# Sixteen residues' worth of questions: a binder for a KTSC domainThe target is the KTSC domain-containing protein from Flavobacteriaceae, and the binder is a small protein of 74 residues.

Target sequence: MKKIISLLAFFTIISCGNKCDEIPNSFNSYDQAKEVVLSSNFKLTDKADVSGSSWITSAKYFSCDGLSGFFIVETGNRTYIHQNMPYEVWENFKNADSKGSFYSRNIRGNYQLKLNH

Starting binder, our first baseline: QPLSEEEIEALINEGIEALRAKFGEDIPNEAKLREEMRDFLYYIQAGQAQQQEEGDAYSNPEEEFRAFVRRLRQ

A model of the two together, with the target as the first chain:
């Protein structure tokens, strides 16, 4: 029975990642956090248009409540994750004339991922 | 080791000169390009803790910046 259901889910659901109430508040590593966030089912997911940036290749936001969330930024060689970033900061980043400058001034060094001890 | 502001400015100047050597003296919107170079250097330094914790000693920031400048030639 479950095997047949899994075949049907093959066409409608790619991954049975964590739902919002299953997403951890802290993580064992930055790589685990990225894997968990990228595979989870958030209520709000969004991405920025980075076509005007010479070095940002991807910038995405993941939120359960639309008030705060995870932010993942990439440069091809590096991927950084931030946690508890306010939605307002995300909206301002998306609308910034220079997303790289906005990151450096407003996000860098803030909204740090919480690691387990 | 984080780059000092002096080292950052020196790398930016080196990058601009490398682009001039390849494309001539006339770099359009050089001020914007310098700002982007500075922001990239800040970015690759901001994640040193994230990179090092995950065991990534892939390249030093200077080499990564120079690779970025080479890609701008494309």

Every structure and every binding effect described here is computed; nothing has been measured at the bench.

1. The first design carries two changes, E35L/E53S, one in the binder's helix 2 and one in the loop that follows it. Introducing E35L/E53S into the binder is predicted to decrease its affinity for the target. In the baseline, the binder's Glu35 hydrogen-bonds to the target's Ser101, and its Glu53 lies against the target's Tyr30. With both replaced, the model finds no binding arrangement it can trust, so there are no new contacts to read. Leucine's side chain cannot hydrogen-bond, which probably costs the link to Ser101, but the two changes came together and share the blame. The baseline stays.

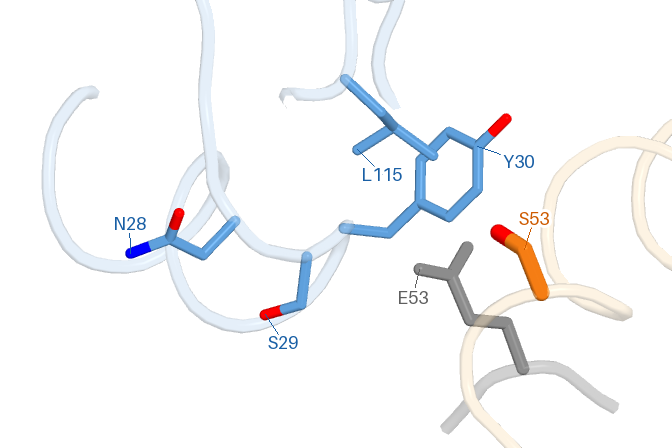
Close-up of E53S, with the old side chain in gray, the new one in orange and the target's Asn28, Ser29, Tyr30 and Leu115 in blue. These views use one predicted model apiece and draw its polar contacts as dashes; the text counts only contacts that most of the models share.

2. Next come Y43R/F68E, in helix 2 and helix 3 of the binder. The grip of the Y43R/F68E variant on the target is predicted to loosen by a wide margin. Tyr43 of the binder starts out in a crowd: it lies against the target's Trp55, Val73, Thr75, Arg78, Tyr80 and Tyr103, and its side chain hydrogen-bonds to the backbone of Val73 and Arg78. Phe68 rests on the target's Ser54 and Trp55. The variant gives no reliable pose. Both changes swap an aromatic ring for a charged chain, and losing those rings beside Trp55 is a likely cost, though we can't divide it between them. The baseline is unchanged.

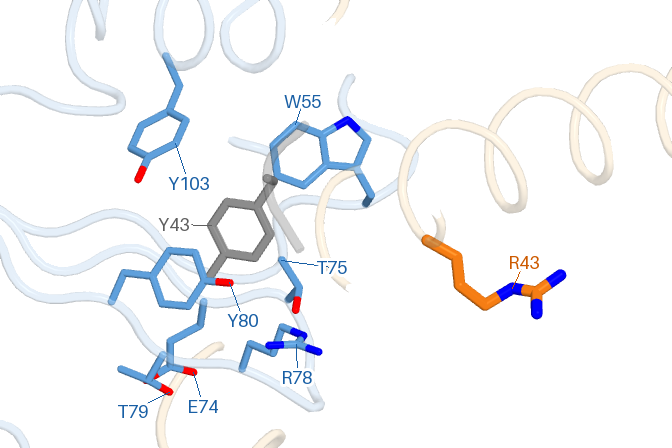
Close-up of Y43R, the variant laid onto the earlier design's pose, with the target's Trp55, Glu74, Thr75, Arg78, Thr79, Tyr80 and Tyr103.

3. This design has D39G/A49Q, in helix 2 and the following loop. Here's what D39G/A49Q does to this binder: it raises predicted affinity, and by a lot. Asp39 had hydrogen bonds to the target's Ser101 and Ser104 and lay against Trp55, Gly100 and Ser101. Gly39 has no side chain to do any of that, and keeps only a backbone hydrogen bond to Ser104. Position 49 has little contact before and none that lasts after. But the whole pose shifts. The binder's Lys32 now hydrogen-bonds to the backbone of the target's Gly52 and rests on Asp97, while Glu35 forms a salt bridge with Arg105. Those new pairings of opposite charge may be part of the gain; which change brings them, we can't say. Both are carried forward as the new baseline.

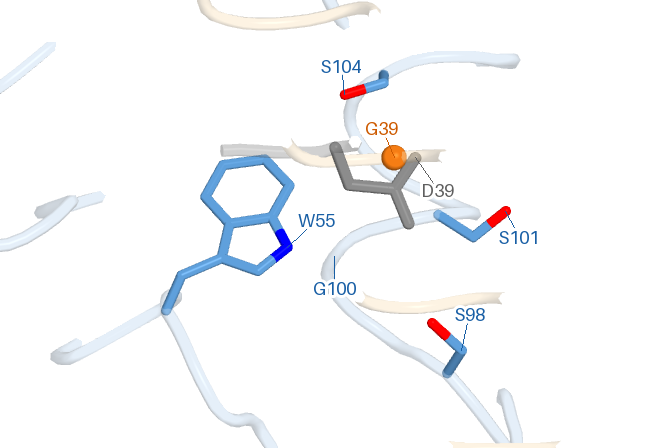
Close-up of D39G, with the target's Trp55, Ser98, Gly100, Ser101 and Ser104.

4. Now G39P/F68M, again in helix 2 and helix 3. Following G39P/F68M, the binder–target complex is predicted to show badly impaired binding. In the baseline, Gly39 of the binder makes its backbone hydrogen bond to the target's Ser104, and Phe68 sits against Ser54 and Trp55. The variant has no pose worth trusting. Proline fits poorly inside a helix, so a disturbed helix 2 is a reasonable suspicion, but F68M is there too and neither change is tested alone. The baseline holds.

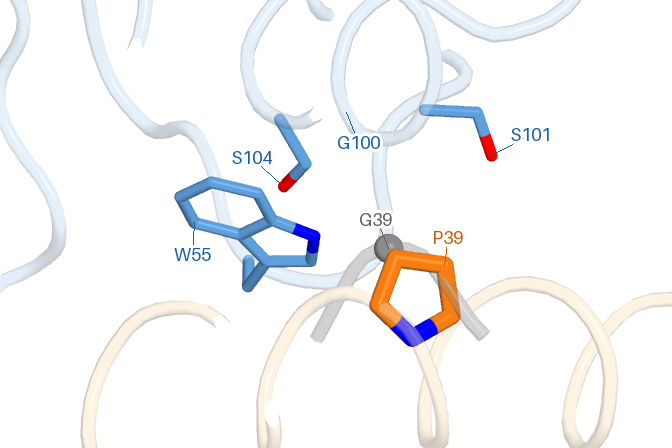
Close-up of G39P, with the target's Trp55, Gly100, Ser101 and Ser104.

5. The changes here are Y43L/L72I, in helix 2 and helix 3. Judged against the running best, the Y43L/L72I variant's hold on the target is predicted to be looser. Tyr43 begins with hydrogen bonds to the target's Thr75 and Tyr80 and contact with Trp55, Thr75 and Tyr80. Leu43 still lies against Trp55 and Tyr80, and adds Val73 and Tyr103, but both hydrogen bonds are gone. Position 72 loses only a faint touch on Ser54. The pose moves as well, and the binder's Glu35 gives up its hydrogen bond to Ser101. A greasy side chain without a hydroxyl can fill space here but not replace the polar links, which may be why it falls short. We keep the baseline.

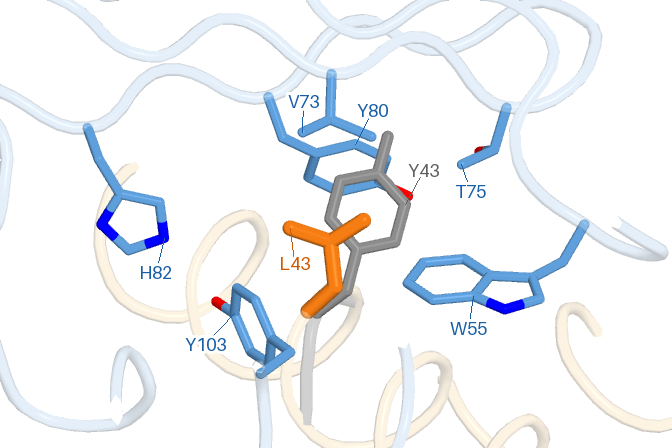
Close-up of Y43L, the old binder laid onto the new pose, with the target's Trp55, Val73, Thr75, Tyr80, His82 and Tyr103.

6. A single change this time, I44V, in helix 2. Introducing I44V into the binder is predicted to increase its affinity for the target. Yet residue 44 has no steady contact with the target either before or after. What moves is around it: the binder's Glu35 now also rests against the target's Ser101, and Tyr42 against Arg105, while Glu36 loses its hydrogen bond to Ser53 and its contact with Ser53 and Trp55. That is a mixed ledger, and the contacts don't explain the gain. I44V is carried forward, and the baseline now has it.

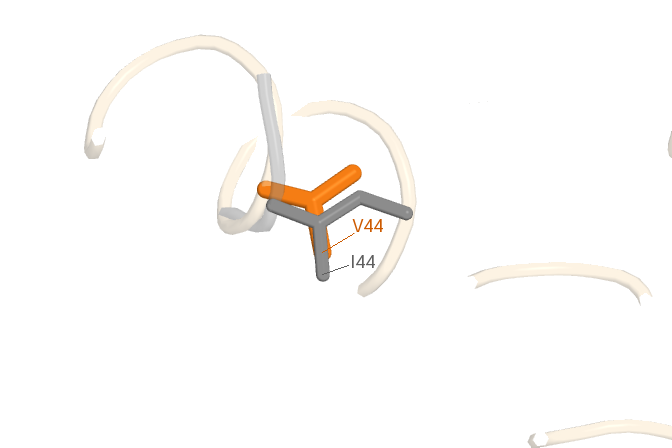
Close-up of I44V, where no target residue is close enough to be drawn.

7. Another single change, Y43T, in helix 2. The grip of the Y43T variant on the target is predicted to loosen greatly. Tyr43 lies against the target's Trp55, Thr75, Tyr80 and Arg108, hydrogen-bonds to Thr75 and Tyr80, and adds backbone hydrogen bonds to Ser104 and Arg108. Thr43 keeps contact with Trp55 and Tyr80 and gains Tyr103, but makes none of those hydrogen bonds. The pose shifts, and the binder's Glu35 loses its contacts with Ser101. Threonine does have a hydroxyl, but it is small and has no ring, so lost size and aromaticity are the likely trouble. The baseline is retained.

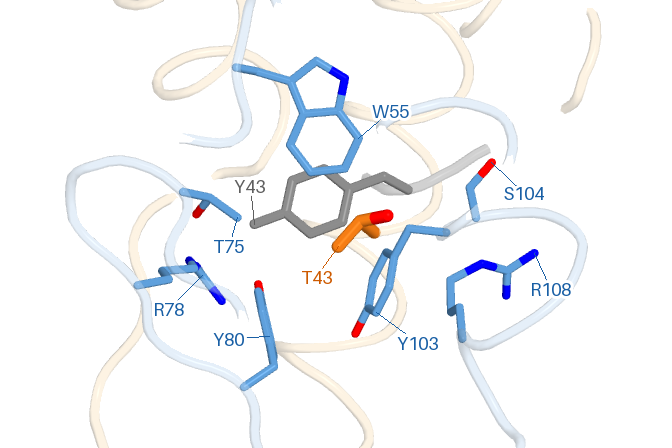
Close-up of Y43T, with the target's Trp55, Thr75, Arg78, Tyr80, Tyr103, Ser104 and Arg108.

8. Here we have Q52F/L72S, in the loop after helix 2 and in helix 3. Here's what Q52F/L72S does to this binder: it lowers predicted affinity. Gln52 makes only light contact with the target's Tyr30 and Gln112, and Phe52 finds no lasting partner at all. Leu72's faint touch on Ser54 goes too. Meanwhile the binder's Glu36 picks up a hydrogen bond to Ser53 and rests on Ser53 and Trp55, which evidently isn't enough. A bulky greasy ring with nothing to sit against may be a burden, though L72S could equally contribute. The baseline stands.

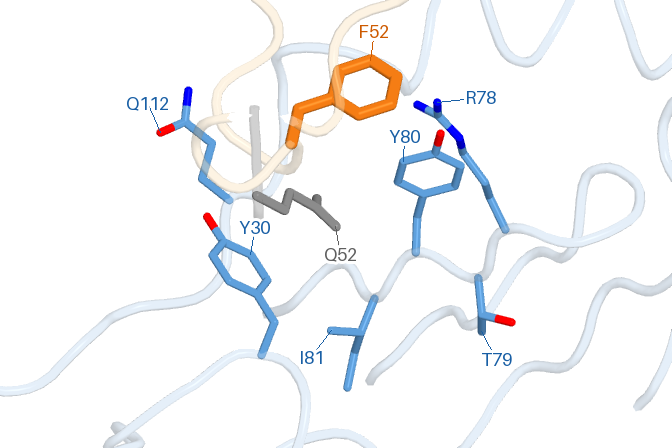
Close-up of Q52F, with the target's Tyr30, Arg78, Thr79, Tyr80, Ile81 and Gln112.

9. Three changes together, E35D/G39A/Y58D: two in helix 2, one in the loop beyond. Following E35D/G39A/Y58D, the complex is predicted to show severely impaired binding. Glu35 had a hydrogen bond to the target's Ser101 and a salt bridge with Arg105; Asp35 keeps only a faint touch on each. Ala39 preserves the backbone hydrogen bond to Ser104. Tyr58 had a hydrogen bond to Arg78 and lay against it, and Asp58 has no steady contact. The pose shifts, and the binder's Lys32 lets go of Gly52 and Asp97. Aspartate has the same charge as glutamate but is shorter, which may explain the weakened contacts at 35. The overall loss belongs to all three. The baseline remains.

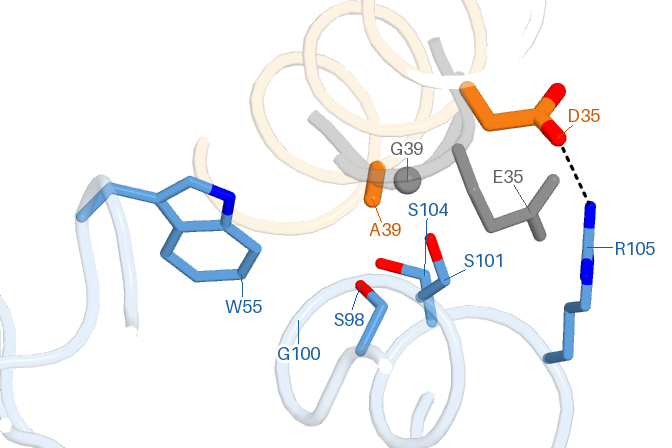
Close-up of G39A and E35D, with the target's Trp55, Ser98, Gly100, Ser101, Ser104 and Arg105.

10. Three more, E36M/A46R/E53L: one in helix 2, two in the following loop. Judged against the running best, the E36M/A46R/E53L variant's hold on the target is predicted to be much looser. Glu36 is busy in the baseline, with side-chain hydrogen bonds to the target's Ser54 and Ser98 and a backbone one to Trp55. Ala46 rests on Arg108, and Glu53 on Tyr30. The variant yields no dependable pose. Methionine has no acidic group to answer those serines, a plausible part of the loss, but only a part we can suspect. Nothing is carried forward.

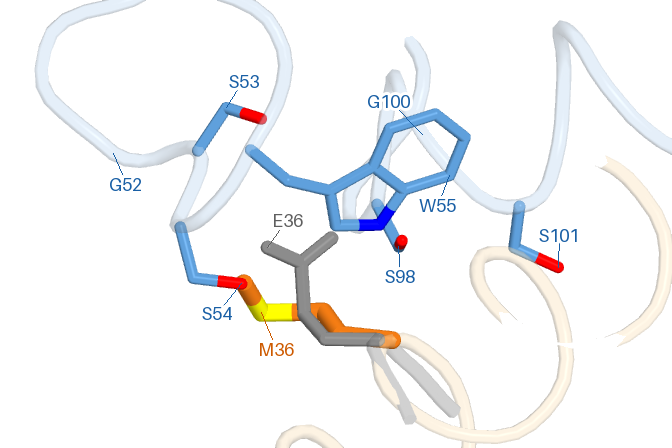
Close-up of E36M, the variant laid onto the earlier design's pose, with the target's Gly52, Ser53, Ser54, Trp55, Ser98, Gly100 and Ser101.

11. Now G39A/Y58K, in helix 2 and the loop after it. Introducing G39A/Y58K into the binder is predicted to decrease its affinity for the target sharply. Ala39 again keeps the backbone hydrogen bond to the target's Ser104. Tyr58's hydrogen bond and contact with Arg78 vanish, and Lys58 settles on nothing. The pose shifts, and the binder's Lys32 loses Gly52 and Asp97 once more. Asp58 and Lys58 carry opposite charges and both lack tyrosine's ring, so the missing ring may matter more than the charge. But G39A is present both times, so position 39 stays a suspect. The baseline is kept.

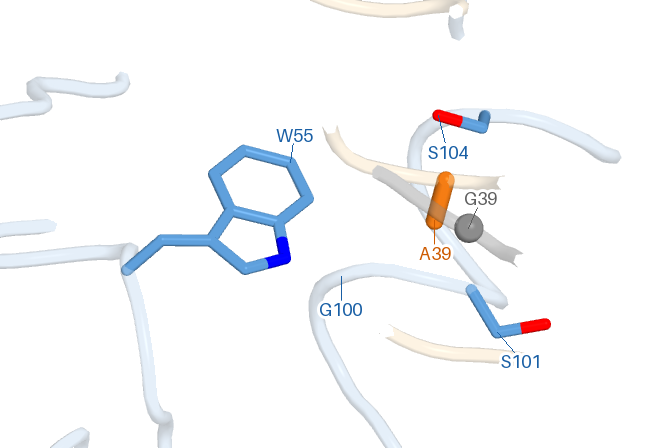
Close-up of G39A, with the target's Trp55, Gly100, Ser101 and Ser104.

12. This one is R38K/A46P, in helix 2 and the next loop. The grip of the R38K/A46P variant on the target is predicted to loosen a great deal. Arg38 of the binder sits near the target's Arg105, two positive charges close together, and Ala46 lies against Arg108. No trustworthy pose comes out. Lysine keeps the positive charge, so charge doesn't account for the drop. Proline's rigidity in the loop might, but the contacts can't settle it. We stay with the baseline.

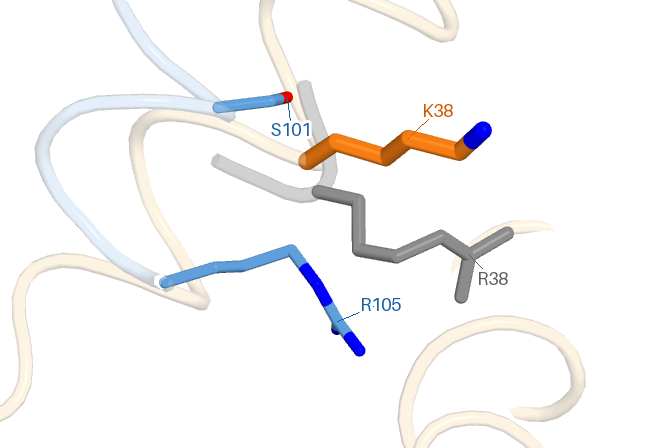
Close-up of R38K, with the target's Ser101 and Arg105.

13. Next, G39A/F40Y/Q52R, with two neighbors in helix 2 and one loop position. Here's what G39A/F40Y/Q52R does to this binder: it lowers predicted affinity substantially. In the baseline, Gly39 has its backbone hydrogen bond to the target's Ser104, Phe40 rests on Trp55, and Gln52 lightly touches Tyr30 and Gln112. The variant has no credible pose. Tyrosine keeps the ring at 40 and adds a polar hydroxyl, perhaps unwelcome against Trp55, but with three changes at once that is only a guess. The baseline doesn't move.

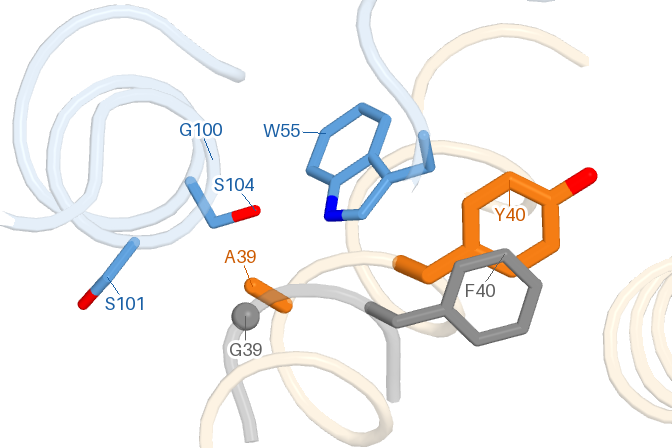
Close-up of G39A and F40Y, with the target's Trp55, Gly100, Ser101 and Ser104.

14. A single change, E36R, in helix 2. Following E36R, the complex is predicted to show heavily impaired binding. Glu36 is the residue with side-chain hydrogen bonds to the target's Ser54, including its backbone, and to Ser98, plus a backbone hydrogen bond to Trp55. With arginine there, the model offers no reliable pose. Since nothing else changes, the loss traces to this position. Arginine is larger and positively charged, and like methionine it lacks the acidic group, which is probably what these contacts rely on. The baseline is untouched.

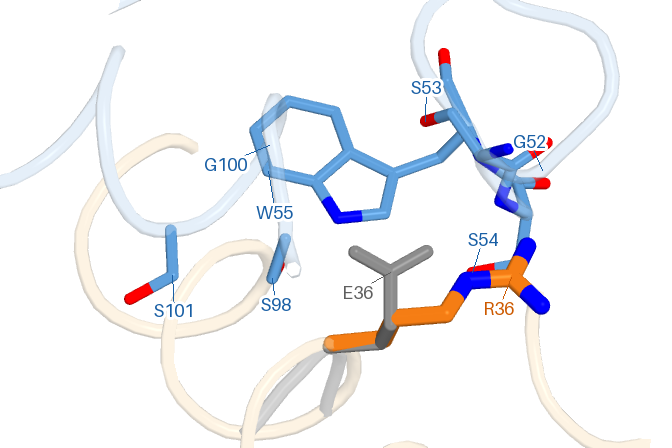
Close-up of E36R, the variant laid onto the earlier design's pose, with the target's Gly52, Ser53, Ser54, Trp55, Ser98, Gly100 and Ser101.

15. Three changes, A18V/S59E/F68L: in helix 1, in a loop and in helix 3. Judged against the running best, the A18V/S59E/F68L variant's hold on the target is predicted to be firmer. Residues 18 and 59 have no steady contact with the target before or after. Phe68 lay against Ser54 and Trp55, and Leu68 only grazes them. Elsewhere, the binder's Glu36 gains a hydrogen bond to Ser53 and Lys32 rests on Gly52, while Tyr42 leaves Arg105 and Tyr43 loses a backbone hydrogen bond to Arg108. The contacts don't clearly explain the gain, and no one change can claim it. All three go into the new baseline.

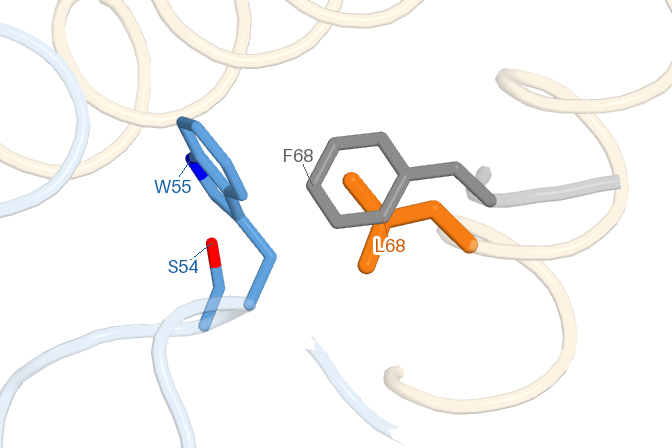
Close-up of F68L, with the target's Ser54 and Trp55.

16. Y43T returns in helix 2, now tried on the updated baseline. Introducing Y43T into the binder is predicted to decrease its affinity for the target markedly. Tyr43 again has hydrogen bonds to the target's Thr75 and Tyr80, and Thr43 again loses them, keeping Trp55 and Tyr80 and adding Tyr103. The pose shifts, and the binder's Glu35 loses its hydrogen bond to Ser101. The same change fails on two backgrounds, which fits the idea that a small side chain can't stand in for the tyrosine. The baseline is left as it was.

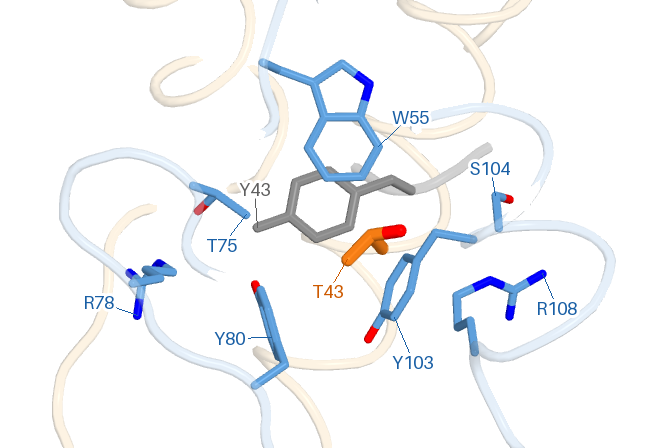
Close-up of Y43T, with the target's Trp55, Thr75, Arg78, Tyr80, Tyr103, Ser104 and Arg108.

So the best design overall is the fifteenth, carrying D39G/A49Q, I44V and A18V/S59E/F68L, with predicted binding far stronger than the start.

Final binder: QPLSEEEIEALINEGIEVLRAKFGEDIPNEAKLREEMRGFLYYVQAGQQQQQEEGDAYENPEEEFRALVRRLRQ

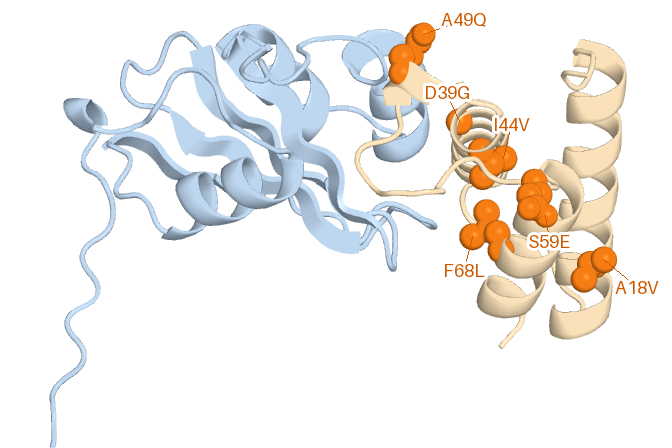
The whole final complex, with the target in pale blue, the binder in pale orange and the side chains that differ from the start as orange spheres.

What does this target want from a binder? The predictions favor a helix 2 that keeps two residues above all. Position 43 wants a tyrosine, with a ring against the target's Trp55 and Tyr80 and hydrogen bonds to Thr75 and Tyr80. Threonine alone there costs a great deal, and the leucine and arginine variants also lose, though with partners. Position 36 wants a glutamate facing the target's Ser53, Ser54 and Ser98. Arginine alone is heavily penalized, and methionine fails in company.

Other preferences are less certain. Glutamate at 35 pairs with the target's Ser101 and Arg105, and both designs that replace it lose. Tyrosine at 58 suits Arg78, and both replacements lose, but always beside G39A. Glycine at 39 arrives with a large gain, and alanine or proline there appears only in losing designs; none of these is tested alone. Phenylalanine at 40, against Trp55, is best left in place until it is tested by itself.

Position 68 is more forgiving than its place beside Trp55 suggests: leucine sits in a winning design, while glutamate and methionine sit in losing ones. And I44V is a reminder that a residue with no steady contact can still shift the prediction.

What to avoid, then: small or charged side chains at 43, loss of the acid at 36, and, more tentatively, proline in the middle of helix 2.